# Editing a minibinder against RecX

The target is the regulatory protein RecX from Bacteroidota.

Target sequence: MTAQDSSTDFFLEKVRHYCDYQERTILEVEQKLKSWSVTDAQITKIITRLEEEDMINEERFARAYALGKMRNNRWGRNKIMAGMFSKGLSELMIQIGLSEIEEEEYREILRKMLANKKIDESDPYKYRIKLAHYALQKGFQSNLIWEIINEMH

Starting binder sequence: NEEKAERLAEMVLRENSGGGKPTSDDIEDALVAARVFASGDDDDDDDDDDDEDDEERAKLLKIIRKVVKRYLRQ

Modelled complex:
Amino acid sequence: MTAQDSSTDFFLEKVRHYCDYQERTILEVEQKLKSWSVTDAQITKIITRLEEEDMINEERFARAYALGKMRNNRWGRNKIMAGMFSKGLSELMIQIGLSEIEEEEYREILRKMLANKKIDESDPYKYRIKLAHYALQKGFQSNLIWEIINEMH
Amino acid sequence: NEEKAERLAEMVLRENSGGGKPTSDDIEDALVAARVFASGDDDDDDDDDDDEDDEERAKLLKIIRKVVKRYLRQ
Repeated sequence: MTAQDSSTDFFLEKVRHYCDYQERTILEVEQKLKSWSVTDAQITKIITRLEEEDMINEERFARAYALGKMRNNRWGRNKIMAGMFSKGLSELMIQIGLSEIEEEEYREILRKMLANKKIDESDPYKYRIKLAHYALQKGFQSNLIWEIINEMH
Repeated sequence: NEEKAERLAEMVLRENSGGGKPTSDDIEDALVAARVFASGDDDDDDDDDDDEDDEERAKLLKIIRKVVKRYLRQ
């Protein structure tokens, strides 16, 4: 057993606790290991072991992330995609995560969000534009936003 | 960086247009995604009342126009 093998085992055990605390992407684990000055060669070995142990599973991450952000944070698909992209997920994993979104639930979340939003604007035309802008910034698709806003009148 | 923002914008355009010709709505959607990416991984940032910075918007629109041009040439 070399000194490098002992170092690898030490950081593997340390990062297991990081992964055990919550779901992580490969990028998140890499950044954590780099913050501990772990070498690229050791990072590769550690990531491989974590994947073999199912401590990291990016499909599982993507599915939970998409549902969680939609349900708990009221995010639309565009913001969910950007979030998963920033966490290093591949396009395939992002598409898999988005596939968890059931259309009727998604529309109902948007509808409730718009119905509950308070906007201080007396001009009905400006009110609708401000409401649409709010939903757009939450990541909902522009055509869907206007469809729902028009239904509410 | 700009290259990653372009990749994300292209991905959003492809997803929202279904592989067809992007509409102005699709372009606006891609702009939002690029803005969220440029501002970092933020769980609860976009509080109400915050208007988009004009300079930031102009920069992002330049990126989106470039991506749309490339997308339509395919």

All structures and binding effects described here are computed, not measured.

## Step 1: V36->I

Q: The binder's V36, in helix 2, rests against target K79 and A82. What does V36->I do?

A: The edit is predicted to be helpful and enters the working design. I36 touches the same residues, and its extra carbon may fill the space better.

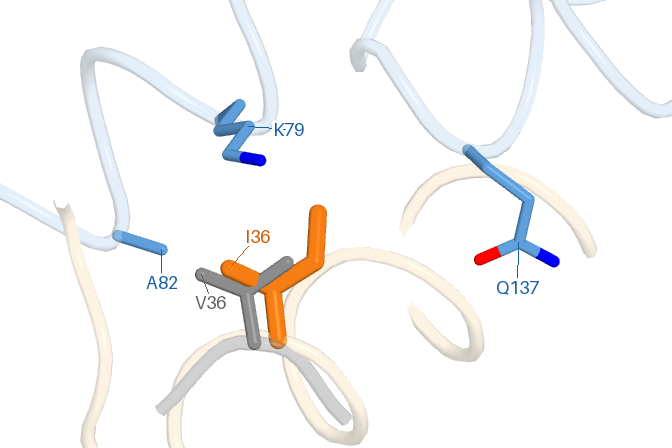
V36->I beside target K79, A82 and Q137, with the old side chain gray, the new one orange and target residues blue. Each close-up shows one of several predicted models, with close polar atoms joined by dashes; some don't hold up in repeat predictions, and the text doesn't count them.

## Step 2: M11->I/D25->H

Q: M11, in helix 1, touches target M81, F85, E91 and I94. D25, in helix 2, hydrogen-bonds to target S142 and touches N143. How does M11->I/D25->H fare?

A: The pair is computed to be favorable, and both edits are kept. I11 retains only F85 and E91, while H25 preserves the aspartate's contacts. The contacts do not explain the gain, and neither edit can be credited alone.

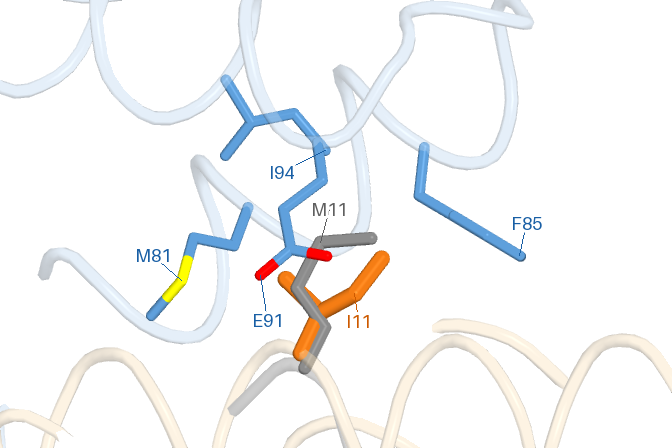
M11->I with target M81, F85, E91 and I94.

## Step 3: L8->F/I36->V

Q: L8, in helix 1, lies against target A82 and F85, and I36 against target K79 and A82. What follows from L8->F/I36->V?

A: This is predicted to be very damaging. F8 additionally reaches target M81, but V36 only grazes the target and binder K4 loses F85. Undoing step 1 probably costs something, and the bulky ring may also shift the helices.

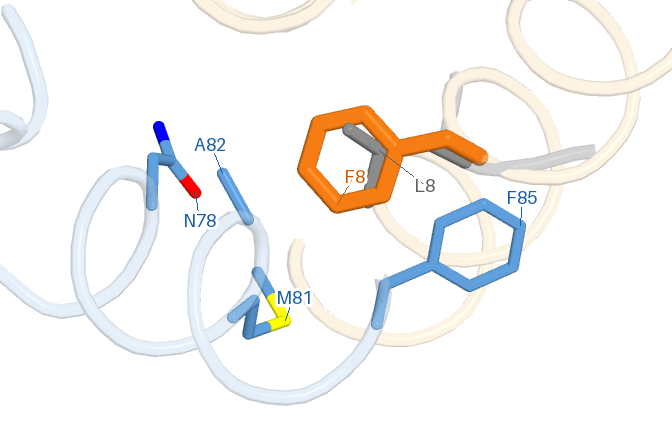
L8->F with target N78, M81, A82 and F85.

## Step 4: L8->K/D29->Q

Q: L8 covers target A82 and F85. D29, in helix 2, touches target N78 and Q141 and hydrogen-bonds to the S142 backbone. What about L8->K/D29->Q?

A: The edits are computed to be highly unfavorable, and no reliable bound arrangement emerges. Lysine brings charge to a nonpolar patch, while glutamine is longer than aspartate and uncharged. Either could be responsible.

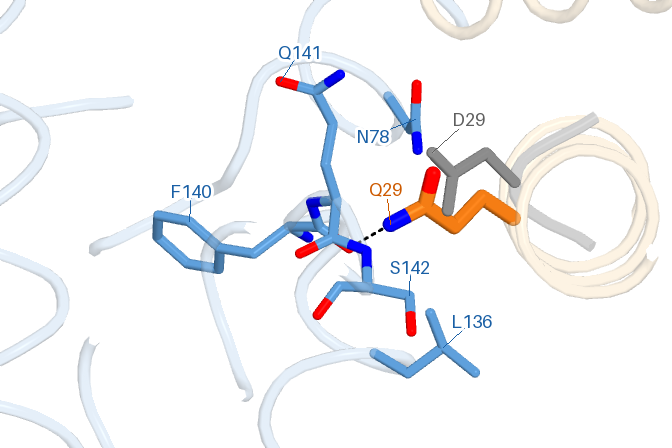
D29->Q with target N78, L136, F140, Q141 and S142.

## Step 5: E15->T/R35->E

Q: E15, in helix 1, touches target M81 and L98, and R35, in helix 2, hydrogen-bonds to target Q137. What does E15->T/R35->E do?

A: It is predicted to be tolerated, with no real gain, and is not kept. T15 retains M81 and hydrogen-bonds to target Q95, E35 only brushes Q137, and binder I36 loses A82. Gains and losses may cancel.

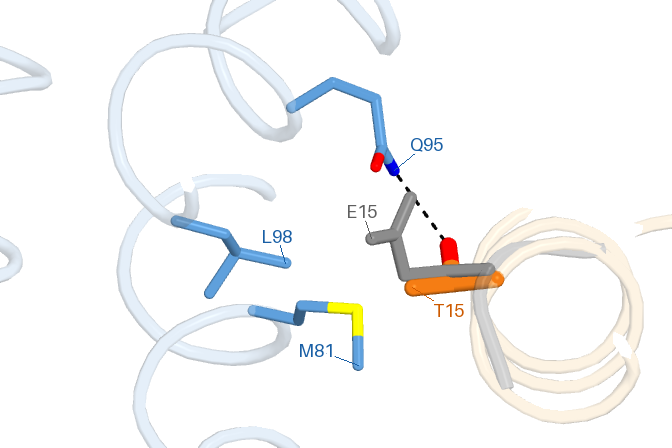
E15->T with target M81, Q95 and L98.

## Step 6: R14->A/N16->Q

Q: In helix 1, R14 forms a salt bridge with target E91 and N16 hydrogen-bonds to target N78. How does R14->A/N16->Q fare?

A: The pair is predicted to be very harmful. Both bonds disappear, leaving only glancing contacts. Alanine cannot pair with a charge, and glutamine may be too long to align with N78.

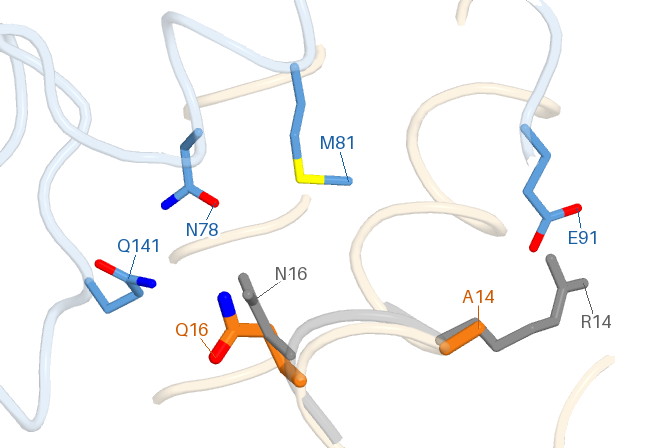
R14->A/N16->Q with target N78, M81, E91 and Q141.

## Step 7: R14->E/D29->E

Q: R14 pairs with target E91, and D29 sits against target N78, Q141 and the S142 backbone. What comes of R14->E/D29->E?

A: The result is computed to be strongly unfavorable, with no trustworthy placement of the binder. E14 would likely repel E91, and E29 may overreach a site that fits aspartate.

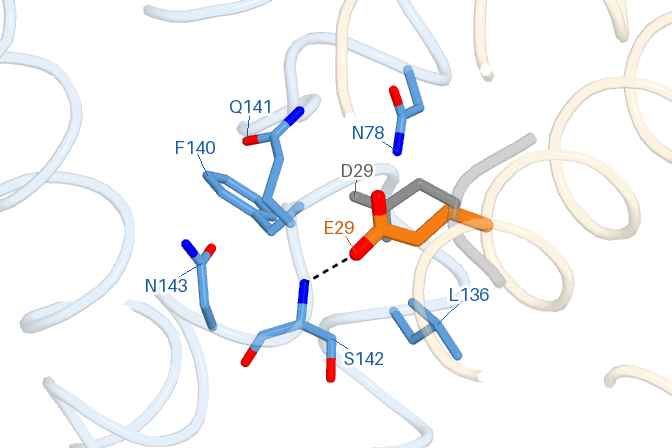
D29->E with target N78, L136, F140, Q141, S142 and N143.

## Step 8: I11->T/R14->I

Q: I11 touches target F85 and E91, and R14 bridges to that same glutamate. What does I11->T/R14->I do?

A: It is predicted to be severely damaging. T11 hydrogen-bonds to E91, but it and binder K4 lose F85, and I14 makes no lasting contact. New bonds from binder D48 and D50 to target K117 and H133 apparently cannot compensate. As in steps 6 and 7, losing R14 accompanies a large setback, though never as the sole edit.

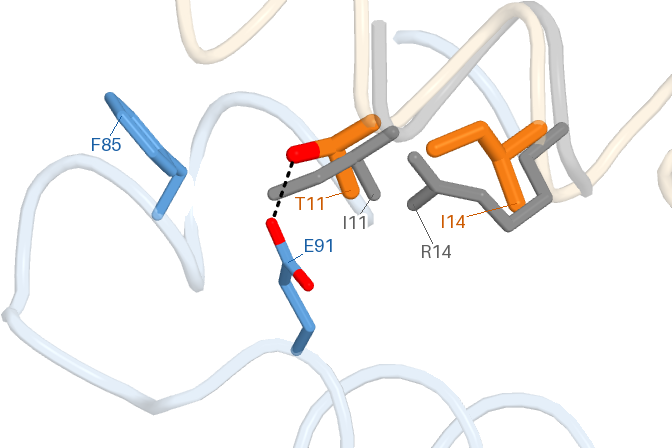
I11->T/R14->I with target F85 and E91.

## Step 9: S24->D/E28->A

Q: In helix 2, S24 has no lasting target contact, while E28 hydrogen-bonds to target S142. What about S24->D/E28->A?

A: This is predicted to be harmful. Neither new residue engages the target. Binder D29 gains a hydrogen bond to S142 but loses its contact with N78, suggesting that E28 helps keep this polar cluster in order.

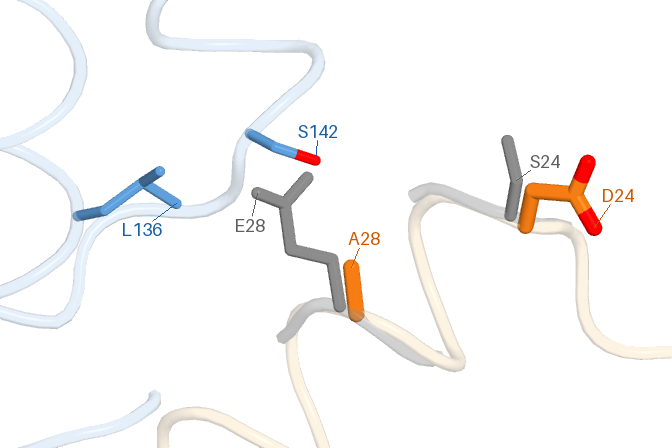
S24->D/E28->A with target L136 and S142.

## Step 10: V12->E/I36->Y

Q: V12, in helix 1, touches target M81, and I36 meets target K79 and A82. How does V12->E/I36->Y fare?

A: The edits are predicted to be highly damaging, and the bound arrangement becomes uncertain. Glutamate places a charge against nonpolar methionine, and tyrosine may be too large for position 36. Their effects cannot be separated.

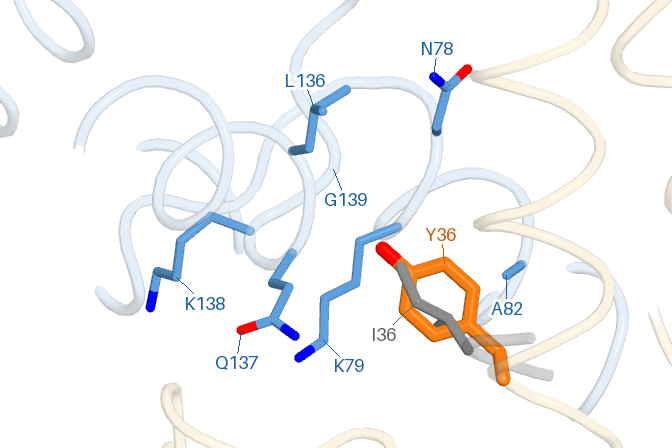
I36->Y with target N78, K79, A82 and L136 through G139.

## Step 11: H25->N/F37->Y

Q: H25 hydrogen-bonds to target S142 and touches N143. F37, in helix 2, lies against target F85 and S86. What does H25->N/F37->Y do?

A: The pair is computed to be unfavorable. Y37 keeps both contacts, while N25 still touches S142 but loses the hydrogen bond and N143. Position 25 therefore looks the likelier cause.

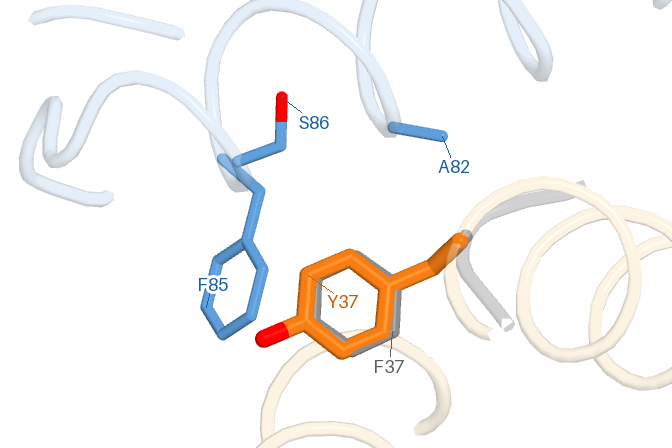
F37->Y with target A82, F85 and S86.

## Step 12: R7->M/D42->S

Q: R7, in helix 1, leans on target F85, and the loop residue D42 has no lasting target contact. What follows from R7->M/D42->S?

A: The edits are predicted to be harmless but bring no gain, so they are dropped. M7 keeps F85, suggesting that this contact needs no charge, and S42 skims target W75 and K79. Binder D43 and D45 gain salt bridges to target K69 and K138, to little apparent effect.

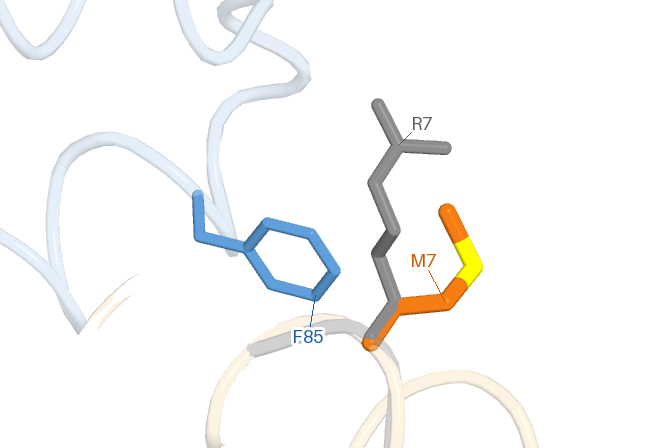
R7->M with target F85.

## Step 13: E15->T/D41->V

Q: E15 touches target M81 and L98, and the loop residue D41 just grazes target K79 and G83. How does E15->T/D41->V fare?

A: This is predicted to be advantageous, and both edits join the working design. V41 settles against target W75, A82 and G83, while binder I36 loses A82. T15 again bonds to Q95, and the salt bridges of step 12 reappear. Those bonds came without gain before, so valine's nonpolar fit is a plausible cause, though it is not tested alone.

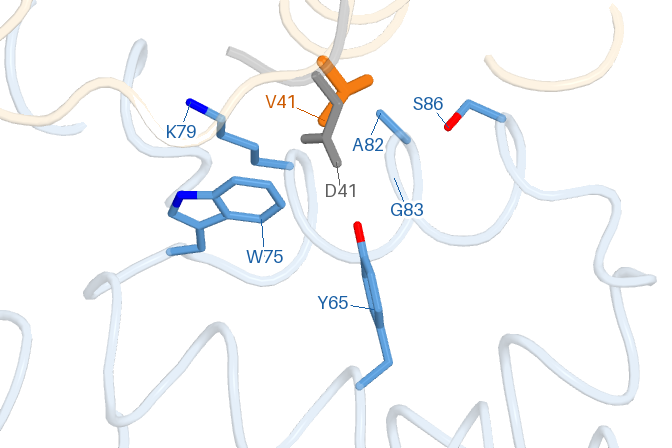
D41->V with target Y65, W75, K79, A82, G83 and S86.

## Step 14: D43->P/D48->G

Q: In the loop, D43 forms a salt bridge with target K69, and D48 lightly touches target K117. What does D43->P/D48->G do?

A: It is predicted to be tolerated, with little change, and is not kept. Neither new residue holds a target contact. These loop charges probably contribute little, perhaps because water competes for them.

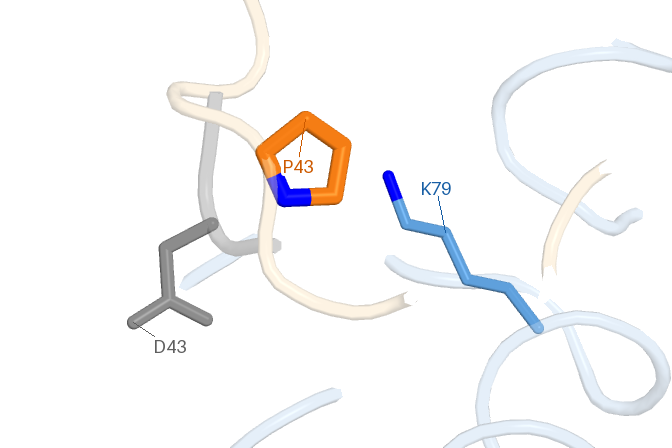
D43->P near target K79, with the old binder overlaid on the new pose.

## Step 15: A33->H

Q: A33, in helix 2, makes only faint contact with target N78 and A82. What comes of A33->H?

A: This single edit is computed to be very unfavorable. H33 presses against target N78, K79 and G139, but binder V12 loses M81, and the hydrogen bonds from binder E28 to S142 and D29 to N78 break. The ring probably wedges the surfaces apart.

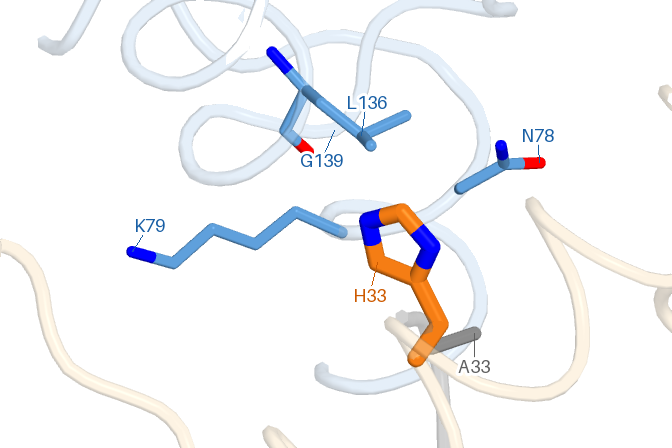
A33->H with target N78, K79, L136 and G139.

## Step 16: A9->V/E28->A

Q: A9, in helix 1, has no lasting target contact. E28 touches target L136 and hydrogen-bonds to S142. What about A9->V/E28->A?

A: The pair is predicted to be damaging. Neither new residue engages the target, and binder D29 trades its N78 hydrogen bond for another to S142. The resemblance to step 9 points to the loss of E28.

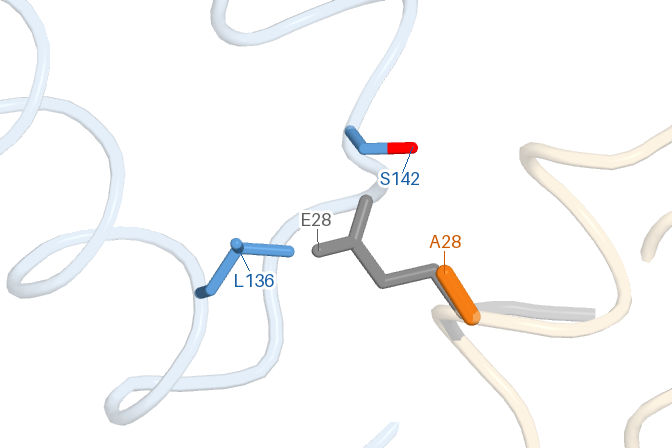
E28->A with target L136 and S142.

## Step 17: R7->Q/F37->Y

Q: R7 touches target F85, and F37 touches target F85 and S86. How does R7->Q/F37->Y fare?

A: Predicted binding is essentially unchanged, and the working design stays as it is. Both residues keep their contacts. Glutamine, like methionine, seems long enough to stand in for arginine.

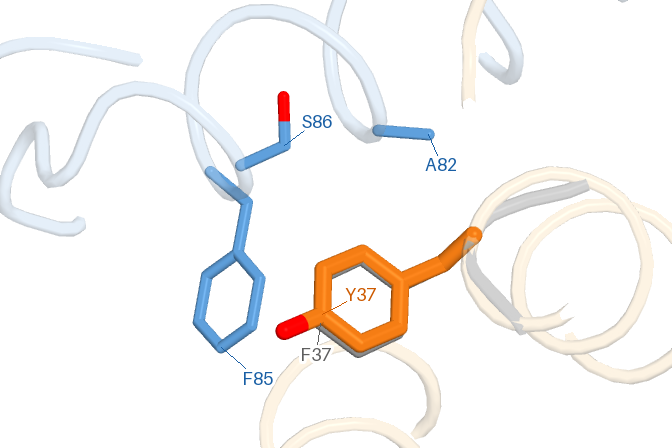
F37->Y with target A82, F85 and S86.

## Step 18: F37->Y

Q: F37 rests against target F85 and S86. What does F37->Y do alone?

A: It is predicted to be harmless, offers no gain and is not kept. Y37 makes the same contacts, so its hydroxyl seems to matter little. This supports H25->N as the cause of the loss in step 11.

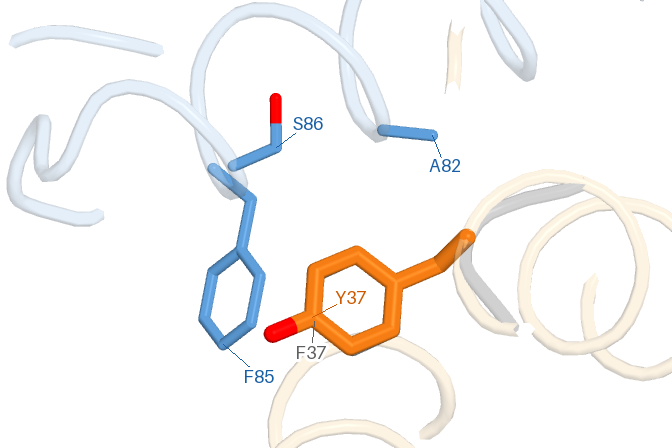
F37->Y with target A82, F85 and S86.

## The resulting design

The best design carries M11->I/E15->T/D25->H/V36->I/D41->V. It is predicted to bind far better than the starting binder, with a confidently modelled interface.

Final binder sequence: NEEKAERLAEIVLRTNSGGGKPTSHDIEDALVAARIFASGVDDDDDDDDDDEDDEERAKLLKIIRKVVKRYLRQ

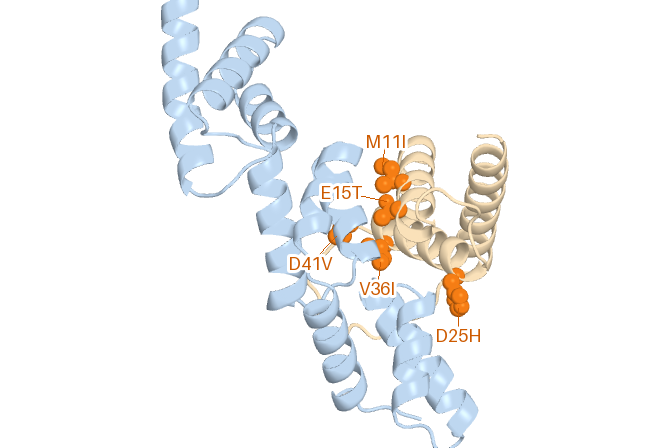
The final complex, with the target pale blue, the binder pale orange and side chains that differ from the start as orange spheres.

## What RecX wants from a binder

The predictions favor nonpolar side chains of moderate size over the target surface formed by W75, K79, M81, A82, G83 and F85. Binder L8, I11, V12, I36 and V41 supply them, alongside phenylalanine or tyrosine at 37. Position 33 appears to need a small residue.

They also favor specific polar partners: binder R14 for target E91, N16 for N78, and H25, E28 and D29 around S142. T15 adds a bond to target Q95, of uncertain value. Most of these preferences are inferred from paired edits. Binder position 7 and loop positions 42, 43 and 48 look permissive.

The predictions argue against charge at binder positions 8 and 12, rings at 8, 33 and 36, longer side chains at 16 and 29, and removing R14 or E28. New contacts seem useful only when they leave the existing fit largely intact.